# Shaping a minibinder for a bacterial EF-hand protein

The binder covers a largely helical surface of its target, a bacterial EF-hand domain-containing protein. Aromatic and aliphatic side chains lie among charged ones there, with an acidic loop alongside.

Target sequence: MAKREFKNKRIKVIVKNIADDFRYSQDMGEYALLFYKADGDGMISGAQIDKMLEYVTTGLEELSKNIEWREEFLKDNAGIDEIKMLTNMKIIEEEYIELRNFLTK

Starting minibinder, 69 residues in four helices: NEKEEAVKKAKEYVDKALKKATPEQKEILEKGFEAFKKIMSGELSLEEAYKENPKIHRQYINQVRFFLN

A model of the two together, with the target as the first chain:
């Protein structure tokens, strides 16, 4: 797999969203630069697939723990903001799963 | 400015959550908010936070997505 173009509009949106996560803090780290380049190019090079897969796989592991913690917190602290936060976390989880699937094809 | 508004919203969220937090949850919330402020000001690098404590990195991403996206 030498490279993959973003012909799928959904993957393009997901990559942009992750790049924006880094852009807001002006991060110039290795993962940030990876997503900036993919977003700008509209494709992912074969050399970058493993690193990007590492990021979303690690992210899914931490996100799962974070979701569990917040679901437990919600049992006694259910508010509109907590429910919205949990919903956003599950949206991020879906994005990472979809990107991981794209990267492993 | 967008960053100041995000920090304000994050503080309001954390202050509400602290009212019912256990001591362990309170420490997580307070340290997470302090890190969020430092990352937003540029005082703490997000890459350095990721290397030292991936949990802090994840909390930052969740907060950015919630308050700014």
């Amino acid at each position: 797999m030498a490279k993959r173009e973003f012909k799928n509009k959904r993957i393009k949106v997901i990559v942009k969203n992750i790049a924006d996560d880094f852009r807001y803090s002006q991060d110039m780290g290795e993962y940030a630069l990876l997503f900036y380049k993919a977003d700008g190019d509209g494709m992912i090079s074969g050399a970058q697939i493993d690193k990007m897969l590492e990021y979303v796989t690690t992210g899914l592991e931490e996100l799962s723990k974070n979701i569990e913690w917040r679901e437990e917190f919600l049992k006694d602290n259910a508010g509109i903001d907590e429910i919205k936060m949990l919903t956003n976390m599950k949206i991020i989880e879906e994005e990472y799963i979809e990107l991981r699937n794209f990267l492993t094809k | 400015n967008e960053k100041e508004e995000a920090v304000k919203k994050a503080k309001e969220y954390v202050d509400k959550a602290l009212k019912k937090a256990t001591p362990e949850q309170k420490e997580i919330l307070e340290k997470g908010f302090e890190a969020f402020k430092k990352i937003m000001s540029g005082e703490l690098s997000l890459e350095e936070a990721y290397k030292e404590n991936p949990k802090i990195h994840r909390q930052y991403i969740n907060q950015v997505r919630f308050f700014l996206n």

All structures and binding effects here are computed, and none is measured. Each variant is made from and compared with the current lead, the best design so far.

## 1. Positions 58 and 64

Problem: What follows from changing the binder's arginine 58 to phenylalanine and valine 64 to isoleucine, both in helix 4?

Solution: The pair is predicted to improve binding, and this variant becomes the current lead. Arg58 lies against the target's Glu62, Leu63 and Asn66 and hydrogen-bonds to Tyr96. Phe58 gives up that bond and rests on Tyr55, Thr58, Gly59, Glu62 and Tyr96. Ile64, like valine, touches target Tyr24. A ring plausibly suits the space over a glycine, but neither change is tested alone.

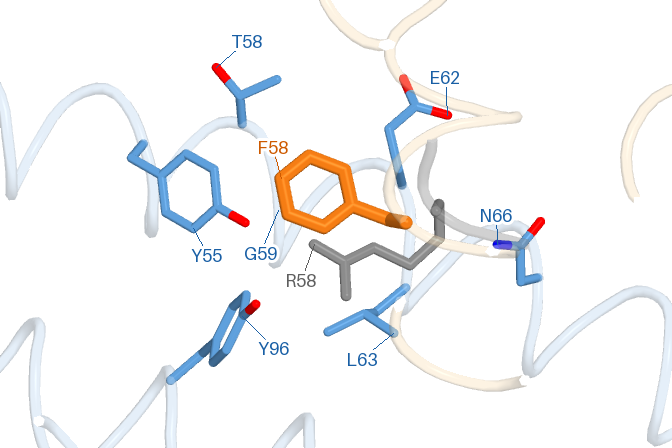
Arginine 58 (gray) to phenylalanine (orange), with target residues including Tyr55, Gly59 and Tyr96 in blue. Here and below, any dashes link polar atoms that lie close in one sampled model; a bond that most other predictions lack is treated as absent in the text.

## 2. Positions 58 and 66

Problem: How does helix 4 take phenylalanine 58 to valine with phenylalanine 66 to aspartate?

Solution: The calculation strongly disfavors the variant and finds no reliable bound arrangement. In the current lead, Phe66 sits on the target's Lys84, Met85 and Asn88. Removing both rings probably costs too much nonpolar contact.

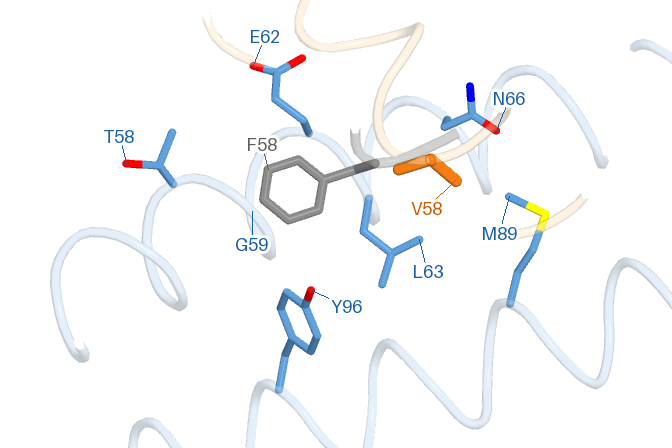
Phenylalanine 58 to valine, near target Gly59, Glu62 and Tyr96.

## 3. Positions 58 and 66

Problem: What about phenylalanine 58 to leucine with phenylalanine 66 to tryptophan?

Solution: These changes are expected to hurt. Leu58 touches the target's Gly59, Glu62 and Leu63 but misses Thr58 and both tyrosines. Trp66 keeps target Lys84 and Met85 while trading Asn88 for Asp81. Hydrophobic character alone seems insufficient, with shape mattering at one or both sites.

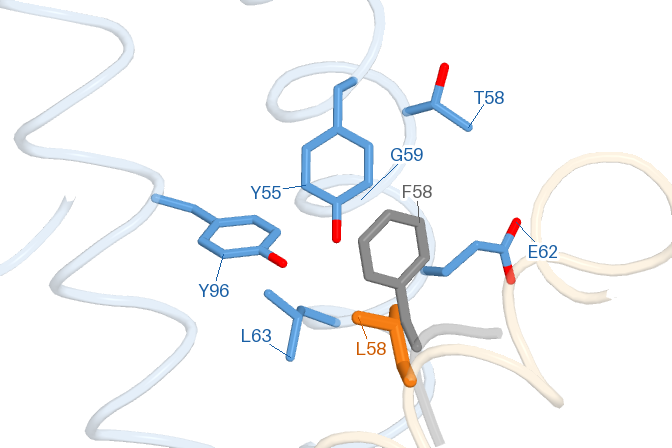
Phenylalanine 58 to leucine, near target Tyr55, Leu63 and Tyr96.

## 4. Positions 54 and 61

Problem: In helix 4, what comes of proline 54 to tryptophan and isoleucine 61 to asparagine?

Solution: The variant is predicted to bind more weakly. Trp54 extends proline's contact with target Thr58 to Gly59 and Glu62, but Asn61 only grazes target Asp21, where isoleucine sits snugly. Binder Phe58 also loses target Tyr55, and binder His57 loses target Phe22, so the new bulk may displace its neighbours.

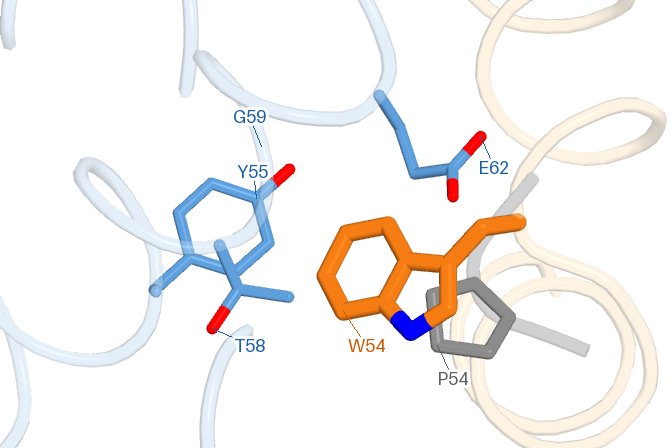
Proline 54 to tryptophan, beside target Thr58, Gly59 and Glu62.

## 5. Position 65

Problem: What is the effect of arginine 65 to glycine in helix 4?

Solution: It is predicted to impair binding severely, leaving no dependable model of the complex. Arg65 forms salt bridges with the target's Asp21 and Glu95 and lies along Asn17 and Ile92. Glycine offers none of this and may also loosen the helix.

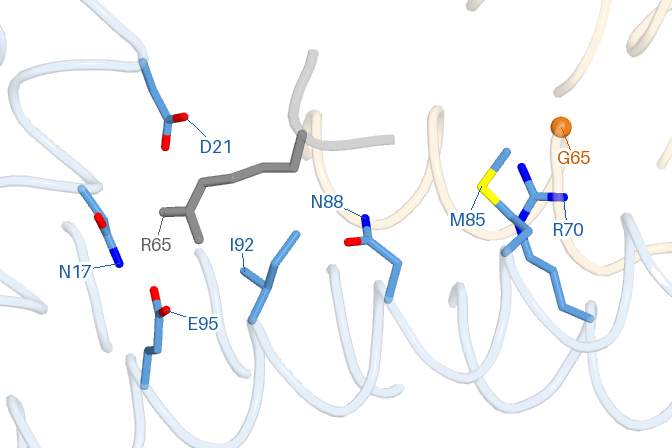
Arginine 65 to glycine, overlaid on the earlier pose near target Asp21, Ile92 and Glu95.

## 6. Position 50

Problem: How does tyrosine 50 to phenylalanine in helix 3 fare?

Solution: The change is favored by the calculation and carried forward. The ring still meets the target's Tyr31, Tyr55 and Thr58, although the hydrogen bond to Thr58 disappears. Perhaps that bond does not repay the cost of taking the hydroxyl out of water.

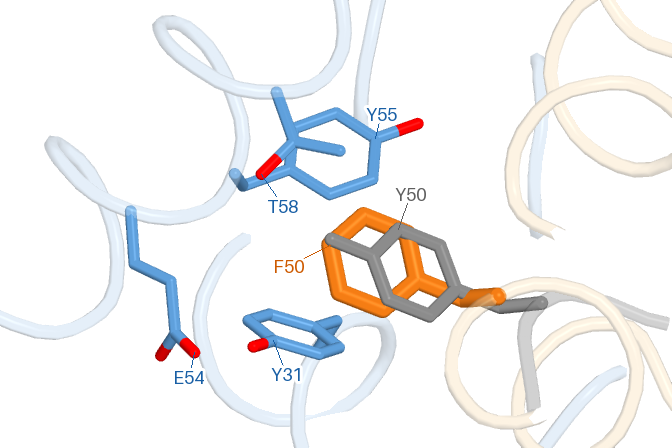
Tyrosine 50 to phenylalanine, among target Tyr31, Tyr55 and Thr58.

## 7. Position 47

Problem: What does glutamate 47 to aspartate do in helix 3?

Solution: Predicted binding is essentially unchanged, and the current lead stays. Both side chains touch the target's Gly29 and Glu30 and hydrogen-bond to the Glu30 backbone. Aspartate adds a bond to the target's Tyr31 backbone and avoids Asp27, yet remains near Glu30's negative charge. The two acids appear interchangeable.

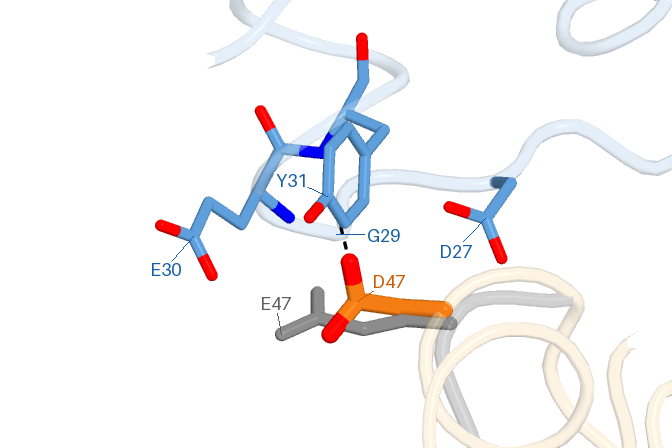
Glutamate 47 to aspartate, beside target Asp27, Glu30 and Tyr31.

## 8. Positions 17 and 65

Problem: What results from alanine 17 to lysine in helix 1 with arginine 65 to lysine in helix 4?

Solution: Much weaker binding is predicted, with no trustworthy placement of the binder. Lys65 retains the charge but may not bridge two target acids as arginine's broad tip does. Alternatively, Lys17 may crowd target Phe73, which the small alanine touches.

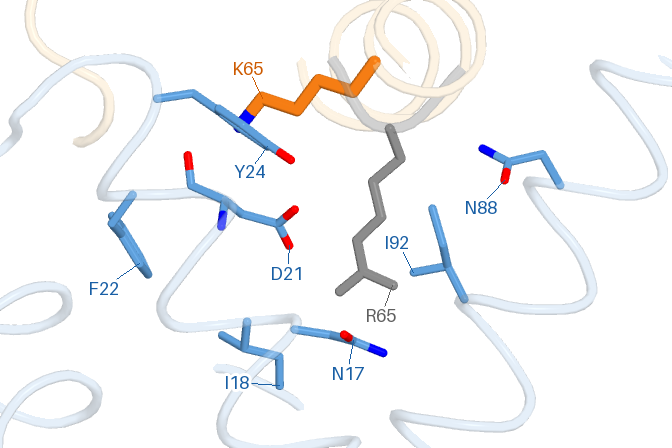
Arginine 65 to lysine, overlaid on the earlier pose near target Asn17, Asp21 and Ile92.

## 9. Position 50

Problem: How does helix 3 respond to phenylalanine 50 to leucine?

Solution: This is expected to hurt greatly. Leucine loses the target's Tyr31 and Thr58 and only brushes Tyr55. Since tyrosine and phenylalanine both span this patch, it seems to need an aromatic ring's reach and flat face.

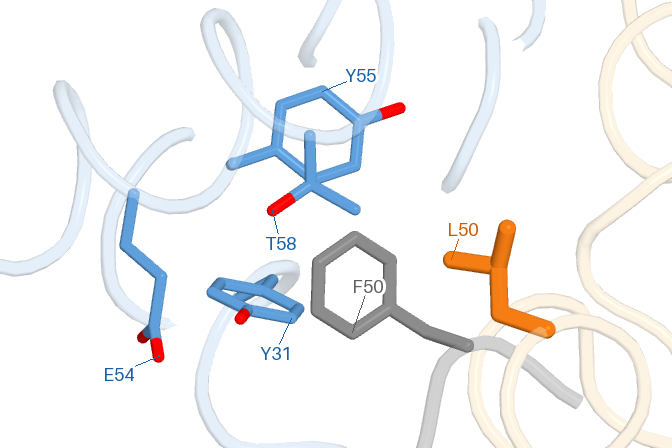
Phenylalanine 50 to leucine, near target Tyr31, Tyr55 and Thr58.

## 10. Positions 55 and 66

Problem: What follows from lysine 55 to glycine and phenylalanine 66 to methionine in helix 4?

Solution: The calculation disfavors the pair. Binder position 55 hardly reaches the target either way, and Met66 keeps the contacts with target Lys84 and Met85. The contacts explain little, though glycine may destabilize the helix.

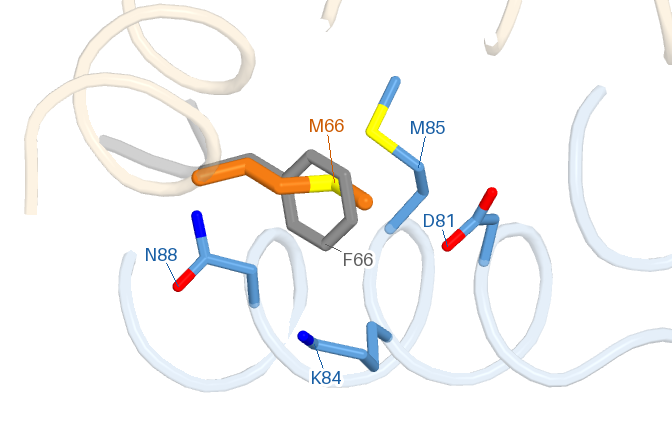
Phenylalanine 66 to methionine, beside target Lys84 and Met85.

## 11. Positions 3 and 47

Problem: What about lysine 3 to glutamine in helix 1 with glutamate 47 to lysine in helix 3?

Solution: Together they are predicted to impair binding. A positive charge might seem suited to the acidic loop, but Lys47 only skims target Asp27 and loses glutamate's hold on Gly29 and Glu30, including the backbone hydrogen bond. Gln3 loses a faint contact with target Tyr24. Local fit may outweigh charge here.

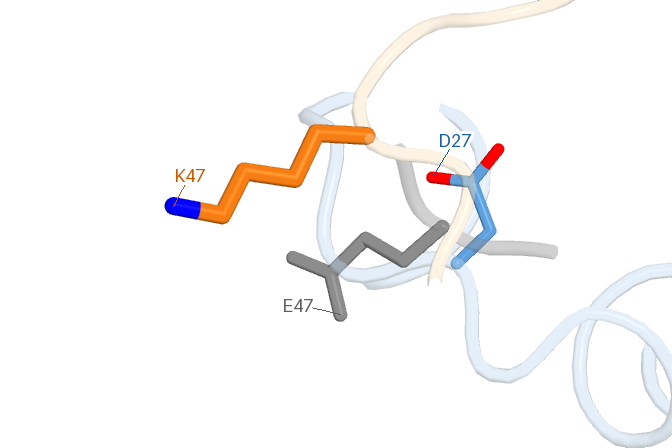
Glutamate 47 to lysine near target Asp27, with the old binder overlaid on the new pose.

## 12. Positions 58 and 66

Problem: How does helix 4 fare with phenylalanine 58 to leucine and phenylalanine 66 to lysine?

Solution: The variant is strongly disfavored by the calculation, and no convincing complex emerges. Leu58 still allows a bound arrangement in variant 3, so suspicion falls on Lys66, which would put a positive charge beside target Lys84. The variants also differ at binder position 50, so the comparison is imperfect.

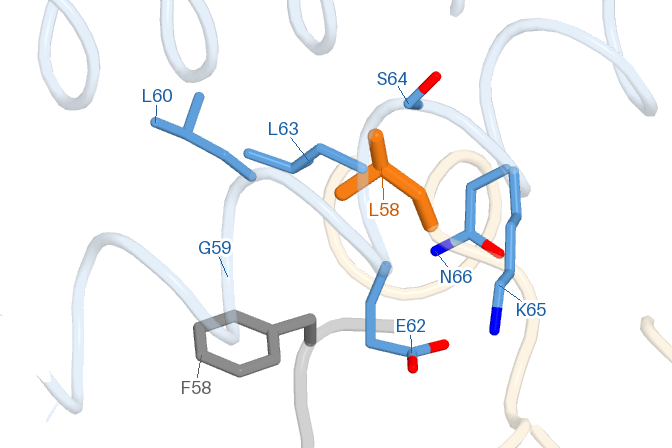
Phenylalanine 58 to leucine, overlaid on the earlier pose near target Gly59, Glu62 and Leu63.

## 13. Positions 13 and 49

Problem: What comes of tyrosine 13 to phenylalanine in helix 1 with alanine 49 to valine in helix 3?

Solution: The pair is expected to help, and both changes join the current lead. Phe13 stays against the target's Asp81, Glu82 and Met85, without tyrosine's hydrogen bonds to Arg70 and Glu82. Neither residue at binder position 49 has a lasting target contact, while binder Lys3 gains a hydrogen bond to the target's Tyr24 backbone. Either change could be responsible.

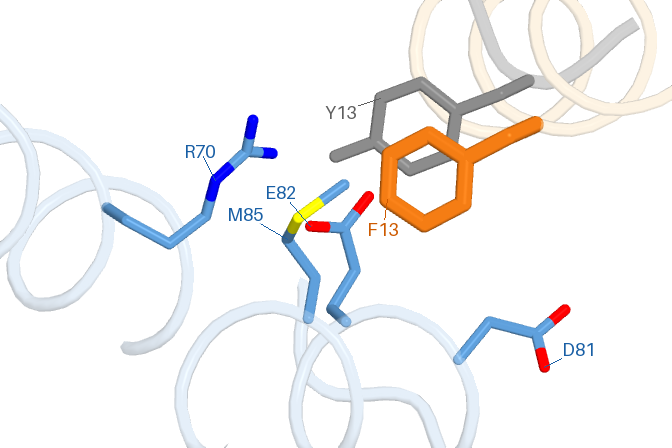
Tyrosine 13 to phenylalanine, near target Arg70, Glu82 and Met85.

## 14. Positions 13 and 47

Problem: What is the effect of phenylalanine 13 to isoleucine in helix 1 with glutamate 47 to aspartate in helix 3?

Solution: The variant is predicted to bind far more weakly. Ile13 keeps target Asp81 but loses Glu82 and Met85, and binder Phe67 also leaves Met85. Asp47 behaves much as in variant 7, where it is neutral, so the missing ring is the likelier cause.

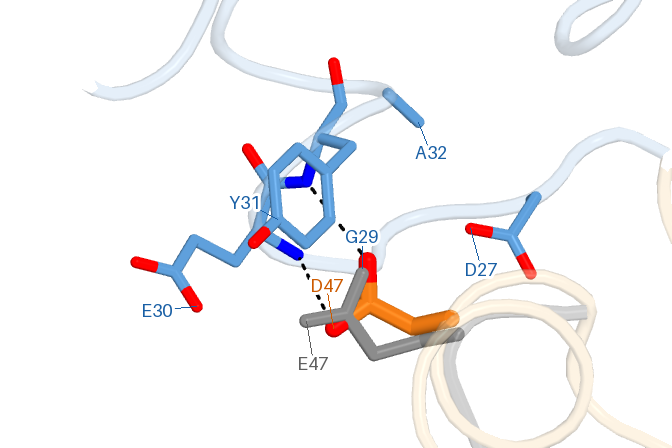
Glutamate 47 to aspartate, beside target Gly29, Glu30 and Tyr31.

## 15. Positions 62 and 66

Problem: What do asparagine 62 to phenylalanine and phenylalanine 66 to isoleucine do in helix 4?

Solution: They are expected to hurt. Phe62 adds the target's Leu63 and Asn66 to asparagine's contact with Met89, but Ile66 loses target Lys84 and binder Phe67 loses target Met85. The added contact apparently fails to offset the disturbance nearby.

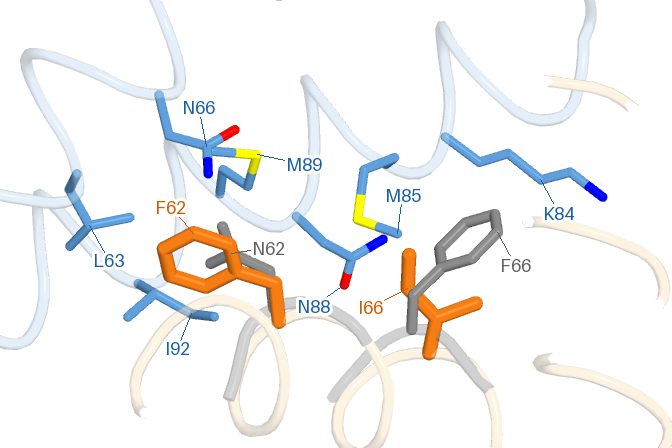
Asparagine 62 to phenylalanine and phenylalanine 66 to isoleucine, near target Leu63, Met85 and Met89.

## 16. Positions 59 and 65

Problem: What results from glutamine 59 to histidine with arginine 65 to serine in helix 4?

Solution: The calculation heavily disfavors this variant and cannot place it reliably. Gln59 scarcely meets target Asn66, whereas Arg65 bridges target Asp21 and Glu95. Serine's short, neutral side chain is the probable cause, consistent with variant 5.

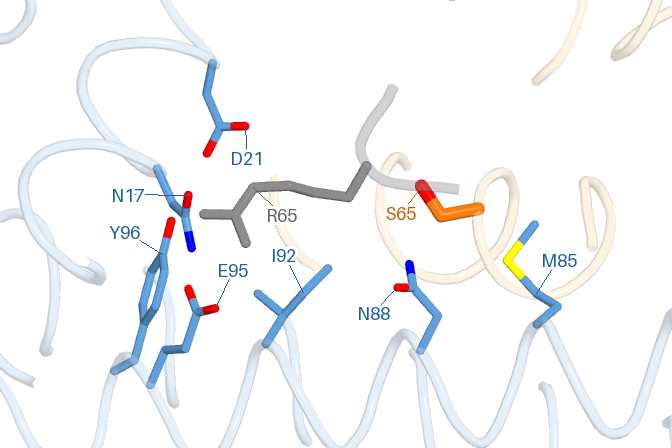
Arginine 65 to serine, overlaid on the earlier pose near target Asp21 and Glu95.

## 17. Position 57

Problem: How does histidine 57 to tryptophan in helix 4 fare?

Solution: It is predicted to impair binding greatly. Tryptophan keeps the hydrogen bond to target Tyr55 and reaches Gly59, Leu63 and Tyr96, but leaves Phe22. Binder Ile28 and Leu29 lose target Trp69 and Phe73, respectively, suggesting that the larger ring shifts the whole binder.

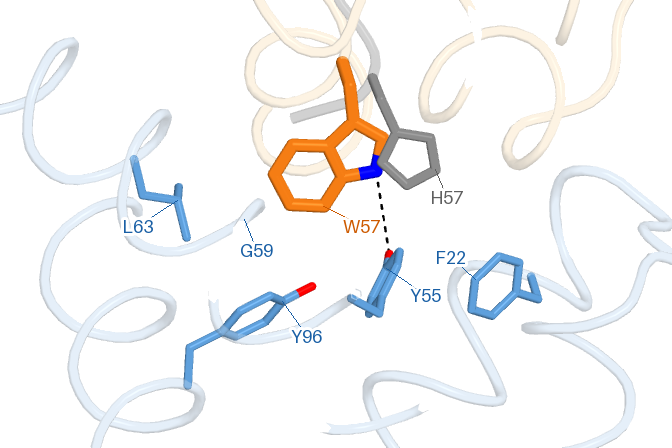
Histidine 57 to tryptophan, among target Phe22, Tyr55 and Tyr96.

## 18. Positions 25 and 50

Problem: What follows from glutamine 25 to phenylalanine in helix 2 with phenylalanine 50 to valine in helix 3?

Solution: Far weaker binding is predicted. Phe25 keeps target Phe73 but exchanges Trp69 for Arg70, and Val50 retains only target Tyr55. Binder Lys16 also loses its salt bridge to target Asp81. The loss at position 50 echoes variant 9, although Phe25 may contribute.

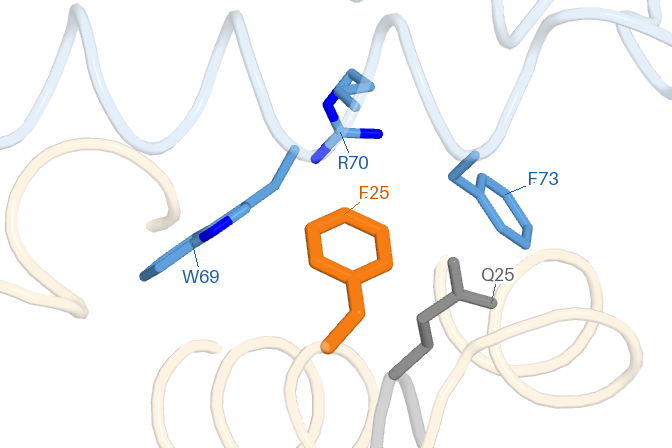
Glutamine 25 to phenylalanine near target Trp69, Arg70 and Phe73, with the old binder overlaid on the new pose.

## What the target asks of a binder

The best design overall is variant 13, which the calculation strongly favors over the start. It carries Phe13, Val49, Phe50, Phe58 and Ile64.

Its sequence: NEKEEAVKKAKEFVDKALKKATPEQKEILEKGFEAFKKIMSGELSLEEVFKENPKIHFQYINQIRFFLN

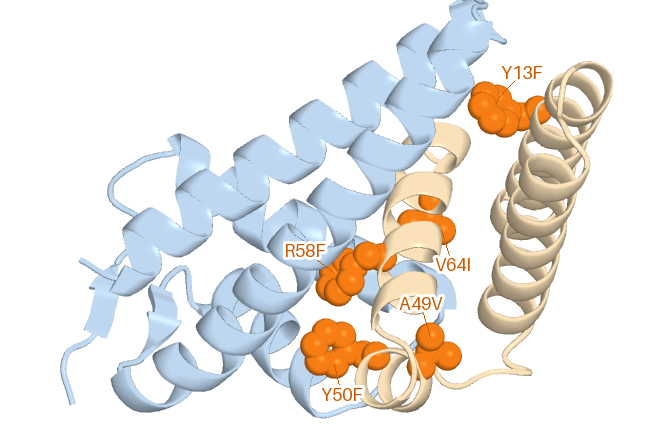
The whole complex, with the target pale blue, the binder pale orange and side chains that differ from the start as orange spheres.

The predictions favor an interface centred on binder helix 4, with arginine at 65 bridging the target's Asp21 and Glu95, and histidine at 57 against target Phe22 and Tyr55. They favor phenylalanine at binder position 50, against target Tyr31 and Tyr55. Paired changes also point, less directly, to phenylalanine at 58, over target Gly59, and at 13 and 66, around target Met85. Either acid serves at binder position 47, bonding to the target's backbone.

The predictions disfavor removing Arg65, replacing these phenylalanines with aliphatic or charged side chains, and enlarging His57 to tryptophan. Extra contacts or hydrogen bonds alone do not ensure better predicted binding, and a side chain that fits without unsettling its neighbours appears to count for more.